How can a nanobody grip a surface where greasy side chains lie among charged lysines and exposed backbone groups? Burying the first is favorable, but stripping water from the others has a cost. This site, on a CBS domain-containing protein, poses that problem.

Target sequence: MRVKDIMHNVTKISSDVVVSEAASIMDQKQVGSMLVEKDDKIVGIMTEKDILKKIVAKGKNPDVLRVKDIMSYPIITIDANEHILGASRKLDKHRIRRLIVIENKKIIGKVTSNSISRNLKYSLAKYGSVYTRPEY

Starting nanobody: QVQLQESGGGLVQAGGSLRLSCAASGTTISDYILGWYRQAPGKEREFVATINIFGNTKYADSVKGRFTISRDNAKNTVYLQMNSLKPEDTAVYYCAVLDRVFGPILYWGQGTQVTVSS

Predicted structure:
Amino acid sequence: MRVKDIMHNVTKISSDVVVSEAASIMDQKQVGSMLVEKDDKIVGIMTEKDILKKIVAKGKNPDVLRVKDIMSYPIITIDANEHILGASRKLDKHRIRRLIVIENKKIIGKVTSNSISRNLKYSLAKYGSVYTRPEY
Amino acid sequence: QVQLQESGGGLVQAGGSLRLSCAASGTTISDYILGWYRQAPGKEREFVATINIFGNTKYADSVKGRFTISRDNAKNTVYLQMNSLKPEDTAVYYCAVLDRVFGPILYWGQGTQVTVSS
């Protein structure tokens, strides 16, 4: 099972958006990360962890600071043809929850630790019982 | 063709300061991440500092609070202010231009020797 088989689309946001609006967009779209753009070019990534560590934990004002002030760089990536176990090891090595998927030097998606785990569980459940409730 | 020329290295006593400069030609640096790396004899080249297009900085733990990276896009130049220098800071220092998205190093400088005597 390759990374490209389980990847999701990426949400993009301007580097100039205020953090409170960016957080609202993350909530509305139910995403934990967004690619950051400046002049239609990717410049970084903003995550829930960035907001927690750089705004909330520091007592900073999310209505004043912008995405470019707290985003992460450079972006940690994985090749689309890598195996999902290789992606899992890379997530663990960098202590991150998501990788940006690249193919031919272009960003084509993202993969998360949750999507790896869910797709492995789905594969195992396909060969298992209809009932998943443990018996006592 | 892209060239990166470091200057400002030399011999300094422990506790002293140096300011490294790196002038770029053949490209404009405004759209790139800029970095400083160093290599001591017998060791691998190691990360020192980066600065992105917005001025956000990262530092290696060993230099944090002592070194300051800065950029001047109008002069096409990146700087490293090194304060409170220690003998373990002795190395060849390289400036680098990195891809702004993925971070692989696209261009290396020639290197400048920094020697910190006790």

All structures and binding effects here are computed, not measured. Numbering runs sequentially along each chain rather than by an antibody scheme. Each design applies swaps to the incumbent, the best binder so far.

## Design 1

Problem: Binder I33 touches target Y73, binder F54 nestles among target S15, K38, V43, K68 and M71, and binder F102 meets target T77, I102 and I107. What does I33V+F54Q+F102Y do to the predicted strength of the complex?

Solution: It weakens it greatly, and no reliable pose emerges. Losing the F54 ring is a plausible cause, though the swaps cannot be separated.

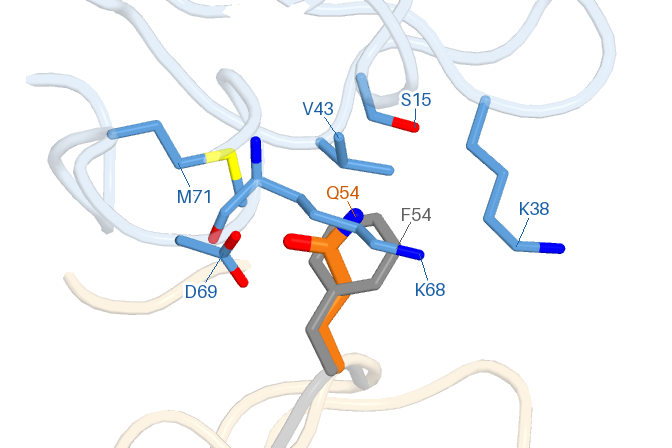
F54Q overlaid on the incumbent's pose, with the old side chain gray, the new one orange, and target residues including K38, V43 and M71 blue. Dashes in these pictures mark polar contacts in a single prediction; the text counts only contacts that most of the models share.

## Design 2

Problem: Binder T50 grazes target Y73, the binder's N56 backbone hydrogen-bonds to that tyrosine, and binder I53 rests on target V43. What is the expected affinity change for T50N+I53P+N56S?

Solution: A large decrease, with no dependable placement. Proline may distort CDR2, but the other swaps could contribute.

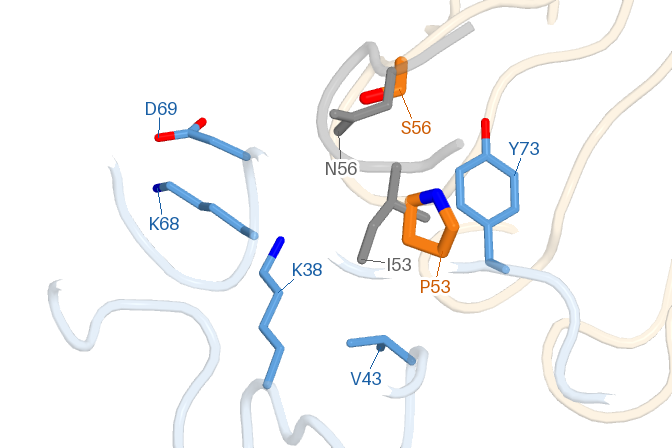
N56S and I53P near target K38, V43 and Y73.

## Design 3

Problem: Binder G103 brushes target P74. Does G103R reduce predicted affinity?

Solution: Yes, affinity seems to decrease, and the pose becomes uncertain. CDR3 may need glycine's small size or flexibility here.

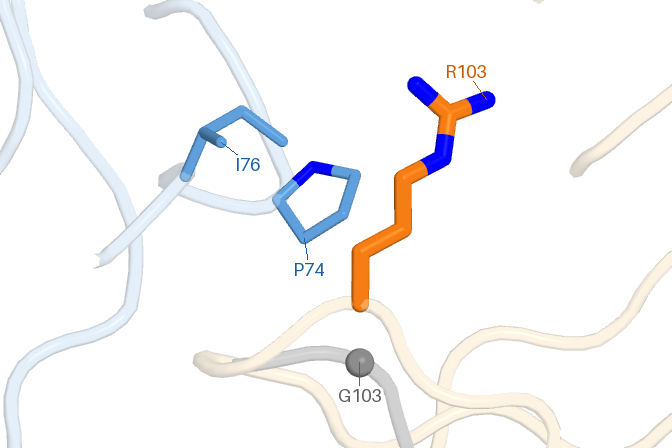
G103R beside target P74 and I76.

## Design 4

Problem: Binder F54 sits against target V43, M71 and their neighbors, while binder T57 and G103 skim target Y73 and P74, respectively. What impact does F54W+T57E+G103T have on modelled binding strength?

Solution: It falls sharply, leaving no trustworthy pose. Tryptophan may be too bulky, and losing G103 may hurt again.

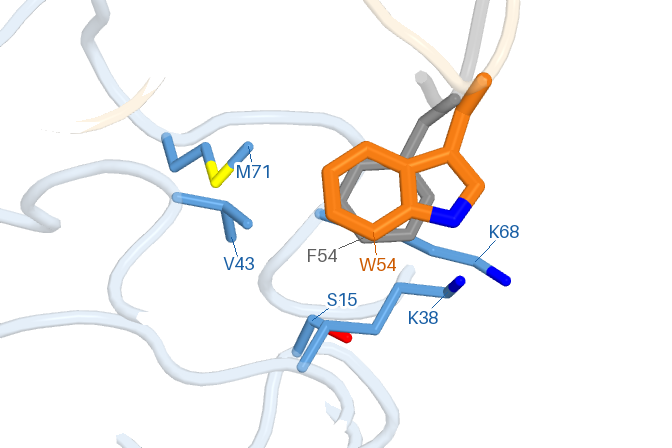
F54W among target S15, K38, V43, K68 and M71.

## Design 5

Problem: Binder N52 leans on target Y73, while binder F54 and F102 cover the patches around target V43 and I107. If we introduce N52F+F54L+F102V, what happens to predicted binding?

Solution: It drops steeply, with no convincing arrangement. Smaller side chains may underfill both patches, or the new ring may crowd target Y73.

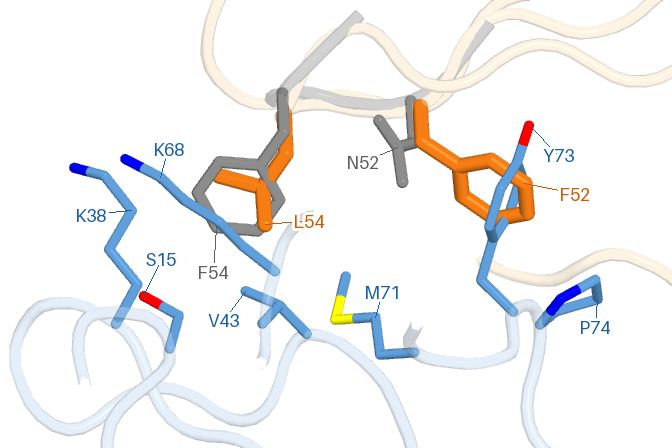
F54L and N52F overlaid on the incumbent's pose, near target V43, M71 and Y73.

## Design 6

Problem: Binder T50 hardly reaches target Y73. What does T50M do to the computed strength of the complex?

Solution: Nothing notable, so it is not kept. Methionine lies against the tyrosine, but that contact apparently adds little here.

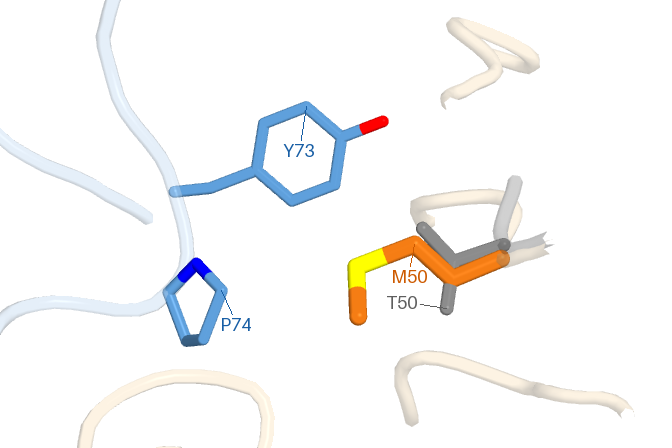
T50M beside target Y73 and P74.

## Design 7

Problem: Binder N52 and K58 contact target Y73, with the lysine hydrogen-bonding to its backbone. Binder V101 touches target I42 and pairs backbones with target I75. What affinity change is expected for N52F+K58H+V101W?

Solution: A large decrease, without a credible pose. N52F has now appeared in two losses, which makes it a suspect without proving it responsible.

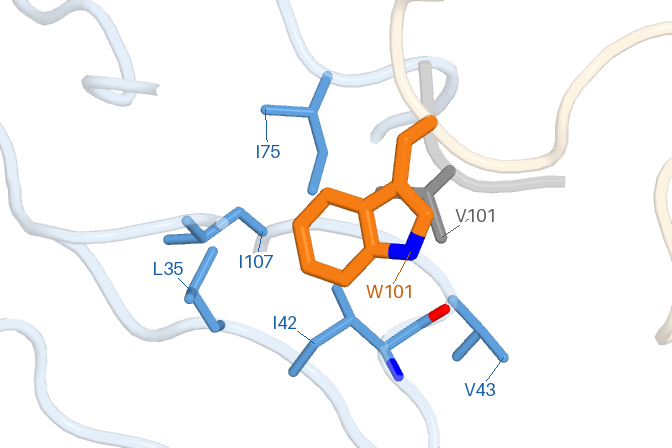
V101W overlaid on the incumbent's pose, near target I42, I75 and I107.

## Design 8

Problem: Binder V101 rests on target I42 and shares a backbone hydrogen bond with target I75. Does V101Y reduce predicted affinity?

Solution: No, it seems steady, and the incumbent stays. Tyrosine contacts target I42, I75 and I107, and binder I53 reaches target K38, but the backbone bond disappears. These changes may cancel.

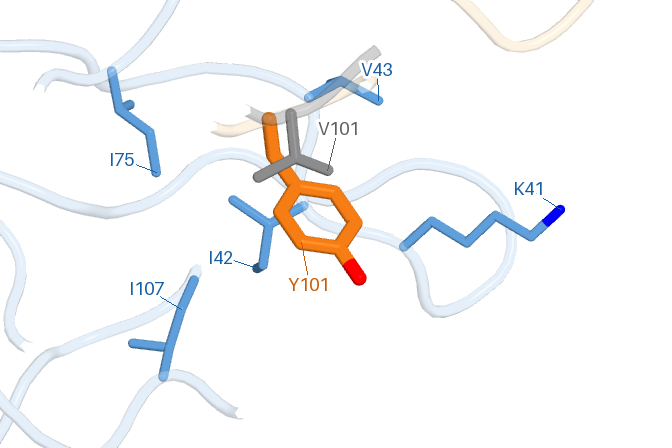
V101Y among target I42, I75 and I107.

## Design 9

Problem: Binder K58 lies against target Y73 and hydrogen-bonds to its backbone. How does K58I affect modelled binding strength?

Solution: It increases, making this the incumbent. Isoleucine gives up the hydrogen bond but keeps the packing. A nonpolar side chain probably covers the ring without the cost of partly burying a charge.

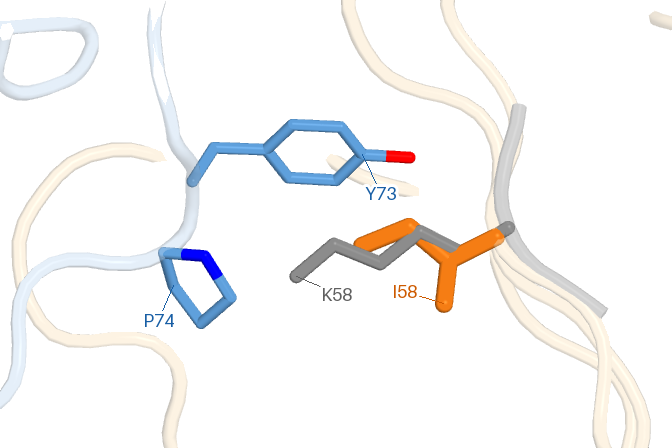
K58I beside target Y73 and P74.

## Design 10

Problem: Binder T50 now hydrogen-bonds to target Y73 through backbone and side chain, and binder I51 grazes it. Binder R100 presses against the similarly charged target K41. If we introduce T50M+I51T+R100P, what happens to predicted binding?

Solution: It increases, and all three swaps join the incumbent. Methionine settles against target Y73, threonine only brushes it, and proline skims target I42 and V43. Relief of charge repulsion, a stiffer CDR3 or added packing could help, but no swap earns sole credit.

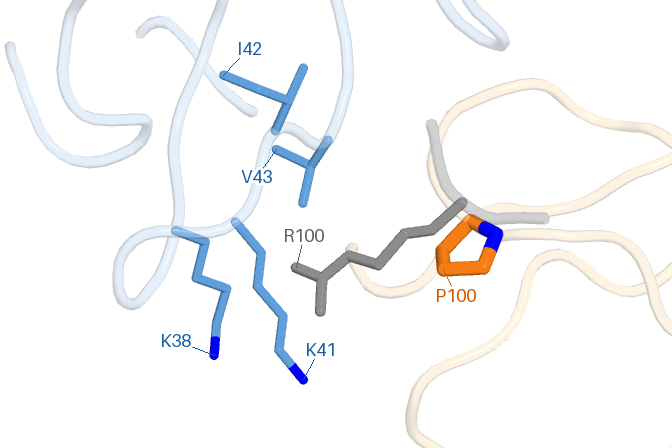
R100P near target K41, I42 and V43.

## Design 11

Problem: Binder M50 and N52 contact target Y73, the latter also through a backbone hydrogen bond. Binder G103 brushes target P74. What does M50T+N52S+G103F do to the complex's predicted strength?

Solution: It weakens it. Threonine hydrogen-bonds to target Y73, serine preserves asparagine's contacts, and phenylalanine finds no lasting partner. Packing grows elsewhere, but binder V101 loses its backbone bond to target I75, perhaps because CDR3 shifts.

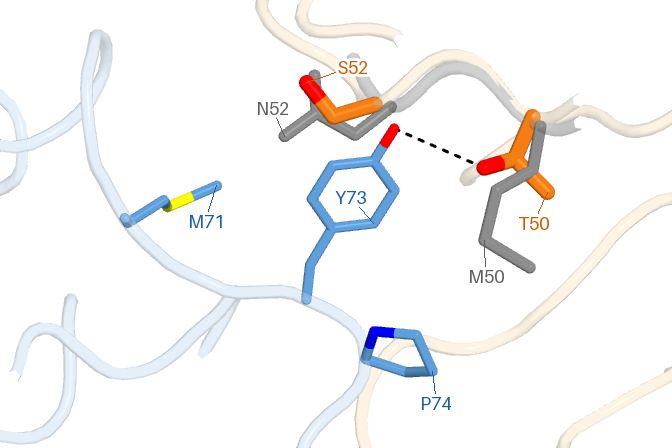
N52S and M50T near target M71, Y73 and P74.

## Design 12

Problem: Binder I33 rests on target Y73. What is the expected affinity change for I33Y?

Solution: A decrease. Tyrosine keeps that contact and hydrogen-bonds to the backbone of target V43. However, binder N52 loses its bond to target Y73, and target I75 switches backbone partners from binder V101 to P100. The larger ring seems to displace its neighbors.

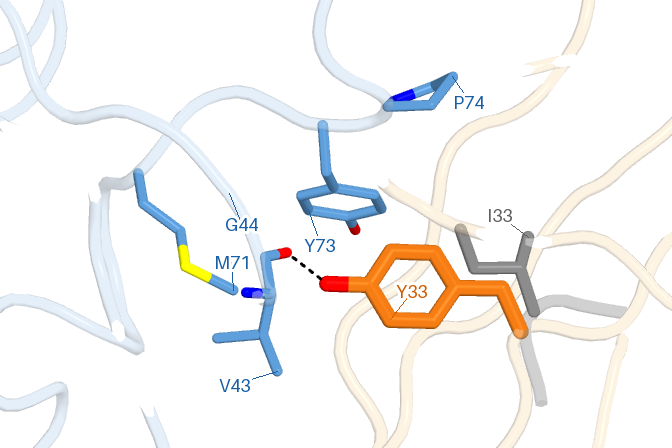
I33Y near target V43, M71 and Y73.

## Design 13

Problem: Binder I53 now leans on target K38. Does I53V reduce computed affinity?

Solution: No, it seems unchanged, and the incumbent stays. Valine scarcely reaches the lysine, while the binder's M50 backbone gains a hydrogen bond to target Y73. The lost packing appears dispensable.

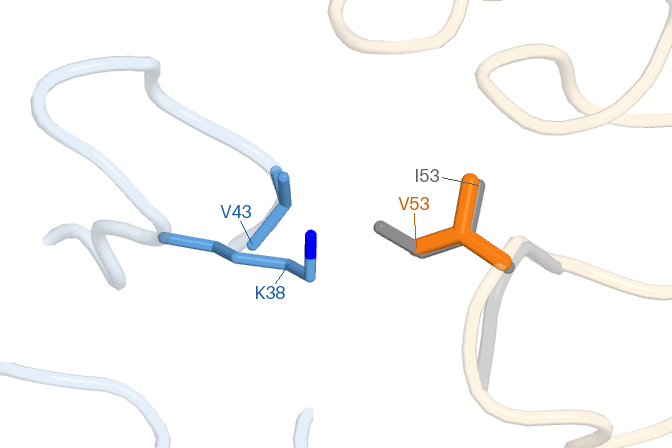
I53V beside target K38 and V43.

## Design 14

Problem: Binder G55 has no consistent target contact. What impact does G55D have on predicted binding strength?

Solution: It is essentially unaffected, and the swap is dropped. Binder N56 gains packing against target Y73, but aspartate finds no partner, probably remaining in water.

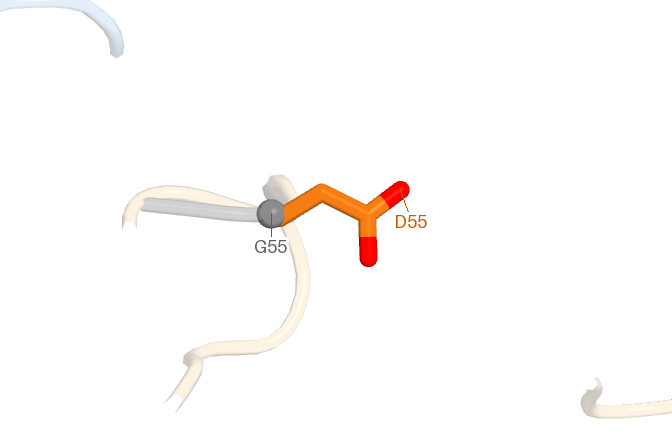
G55D, with no target residue close enough to draw.

## Design 15

Problem: Binder P104 makes no lasting contact with the target. If we introduce P104E, what happens to modelled binding?

Solution: It increases, giving a new incumbent. Glutamate has no regular target partner either, so contacts do not explain the gain.

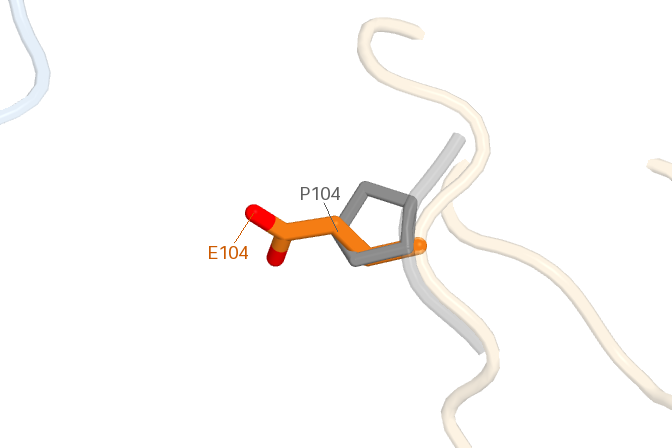
P104E, with no target residue within drawing range.

## Design 16

Problem: Binder S30, in CDR1, lacks a stable target contact. What does S30R do to the complex's computed strength?

Solution: Nothing to speak of, so serine stays. Arginine also fails to engage, suggesting that this position lies outside the interface.

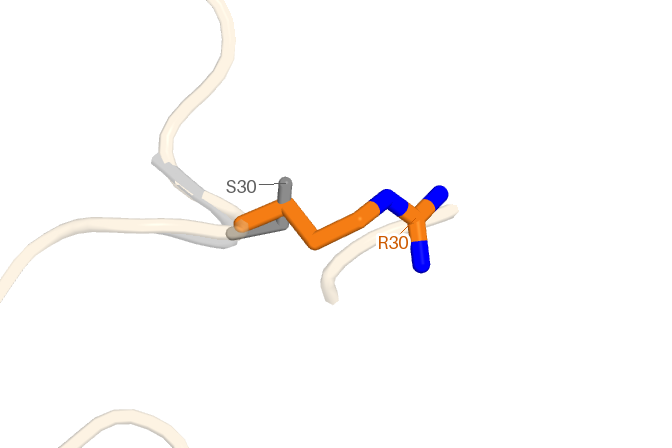
S30R, with no target residue near enough to show.

## Design 17

Problem: Binder I53 now skims target K38 and V43. The binder's N56 backbone hydrogen-bonds to target Y73, which binder T57 grazes. What affinity change is expected for I53D+N56V+T57N?

Solution: A large decrease. Yet aspartate forms a salt bridge with target K38, valine keeps the backbone bond and adds packing on target Y73, and asparagine still grazes that ring. These contacts leave the loss unexplained, although dehydrating aspartate could cost more than its bridge repays.

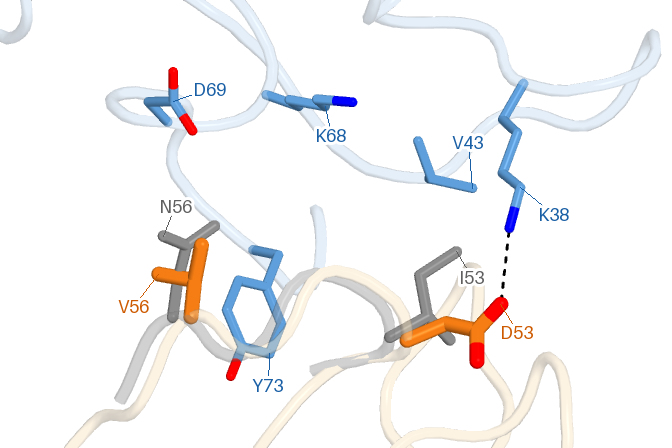
N56V and I53D near target K38, V43 and Y73.

## What the predictions favor

Design 15 is the best overall. It carries T50M+I51T+K58I+R100P+P104E, has a confidently modelled interface, and is predicted to bind far better than the start.

Final sequence: QVQLQESGGGLVQAGGSLRLSCAASGTTISDYILGWYRQAPGKEREFVAMTNIFGNTIYADSVKGRFTISRDNAKNTVYLQMNSLKPEDTAVYYCAVLDPVFGEILYWGQGTQVTVSS

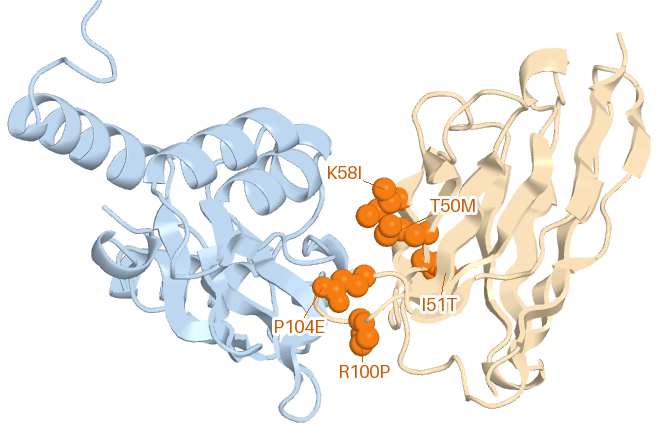
The final complex, with the target pale blue, the binder pale orange, and side chains that differ from the start as orange spheres.

The predictions favor surrounding target Y73 with nonpolar binder side chains (I33, M50 and I58), supported by hydrogen bonds from the binder's backbone at N52 and N56. They also favor keeping both contacting phenylalanines, although neither is swapped alone: binder F54 against target S15, K38, V43, K68 and M71, and binder F102 against target T77, I102 and I107. Binder V101 adds hydrophobic contact with target I42 and I75 and pairs backbones with the latter.

In CDR3, the favored binder keeps G103, has glutamate at 104, and carries no positive charge at 100 beside target K41. The predictions argue against bulk at binder positions 33 and 103, and against assuming that a new hydrogen bond or salt bridge means a better design.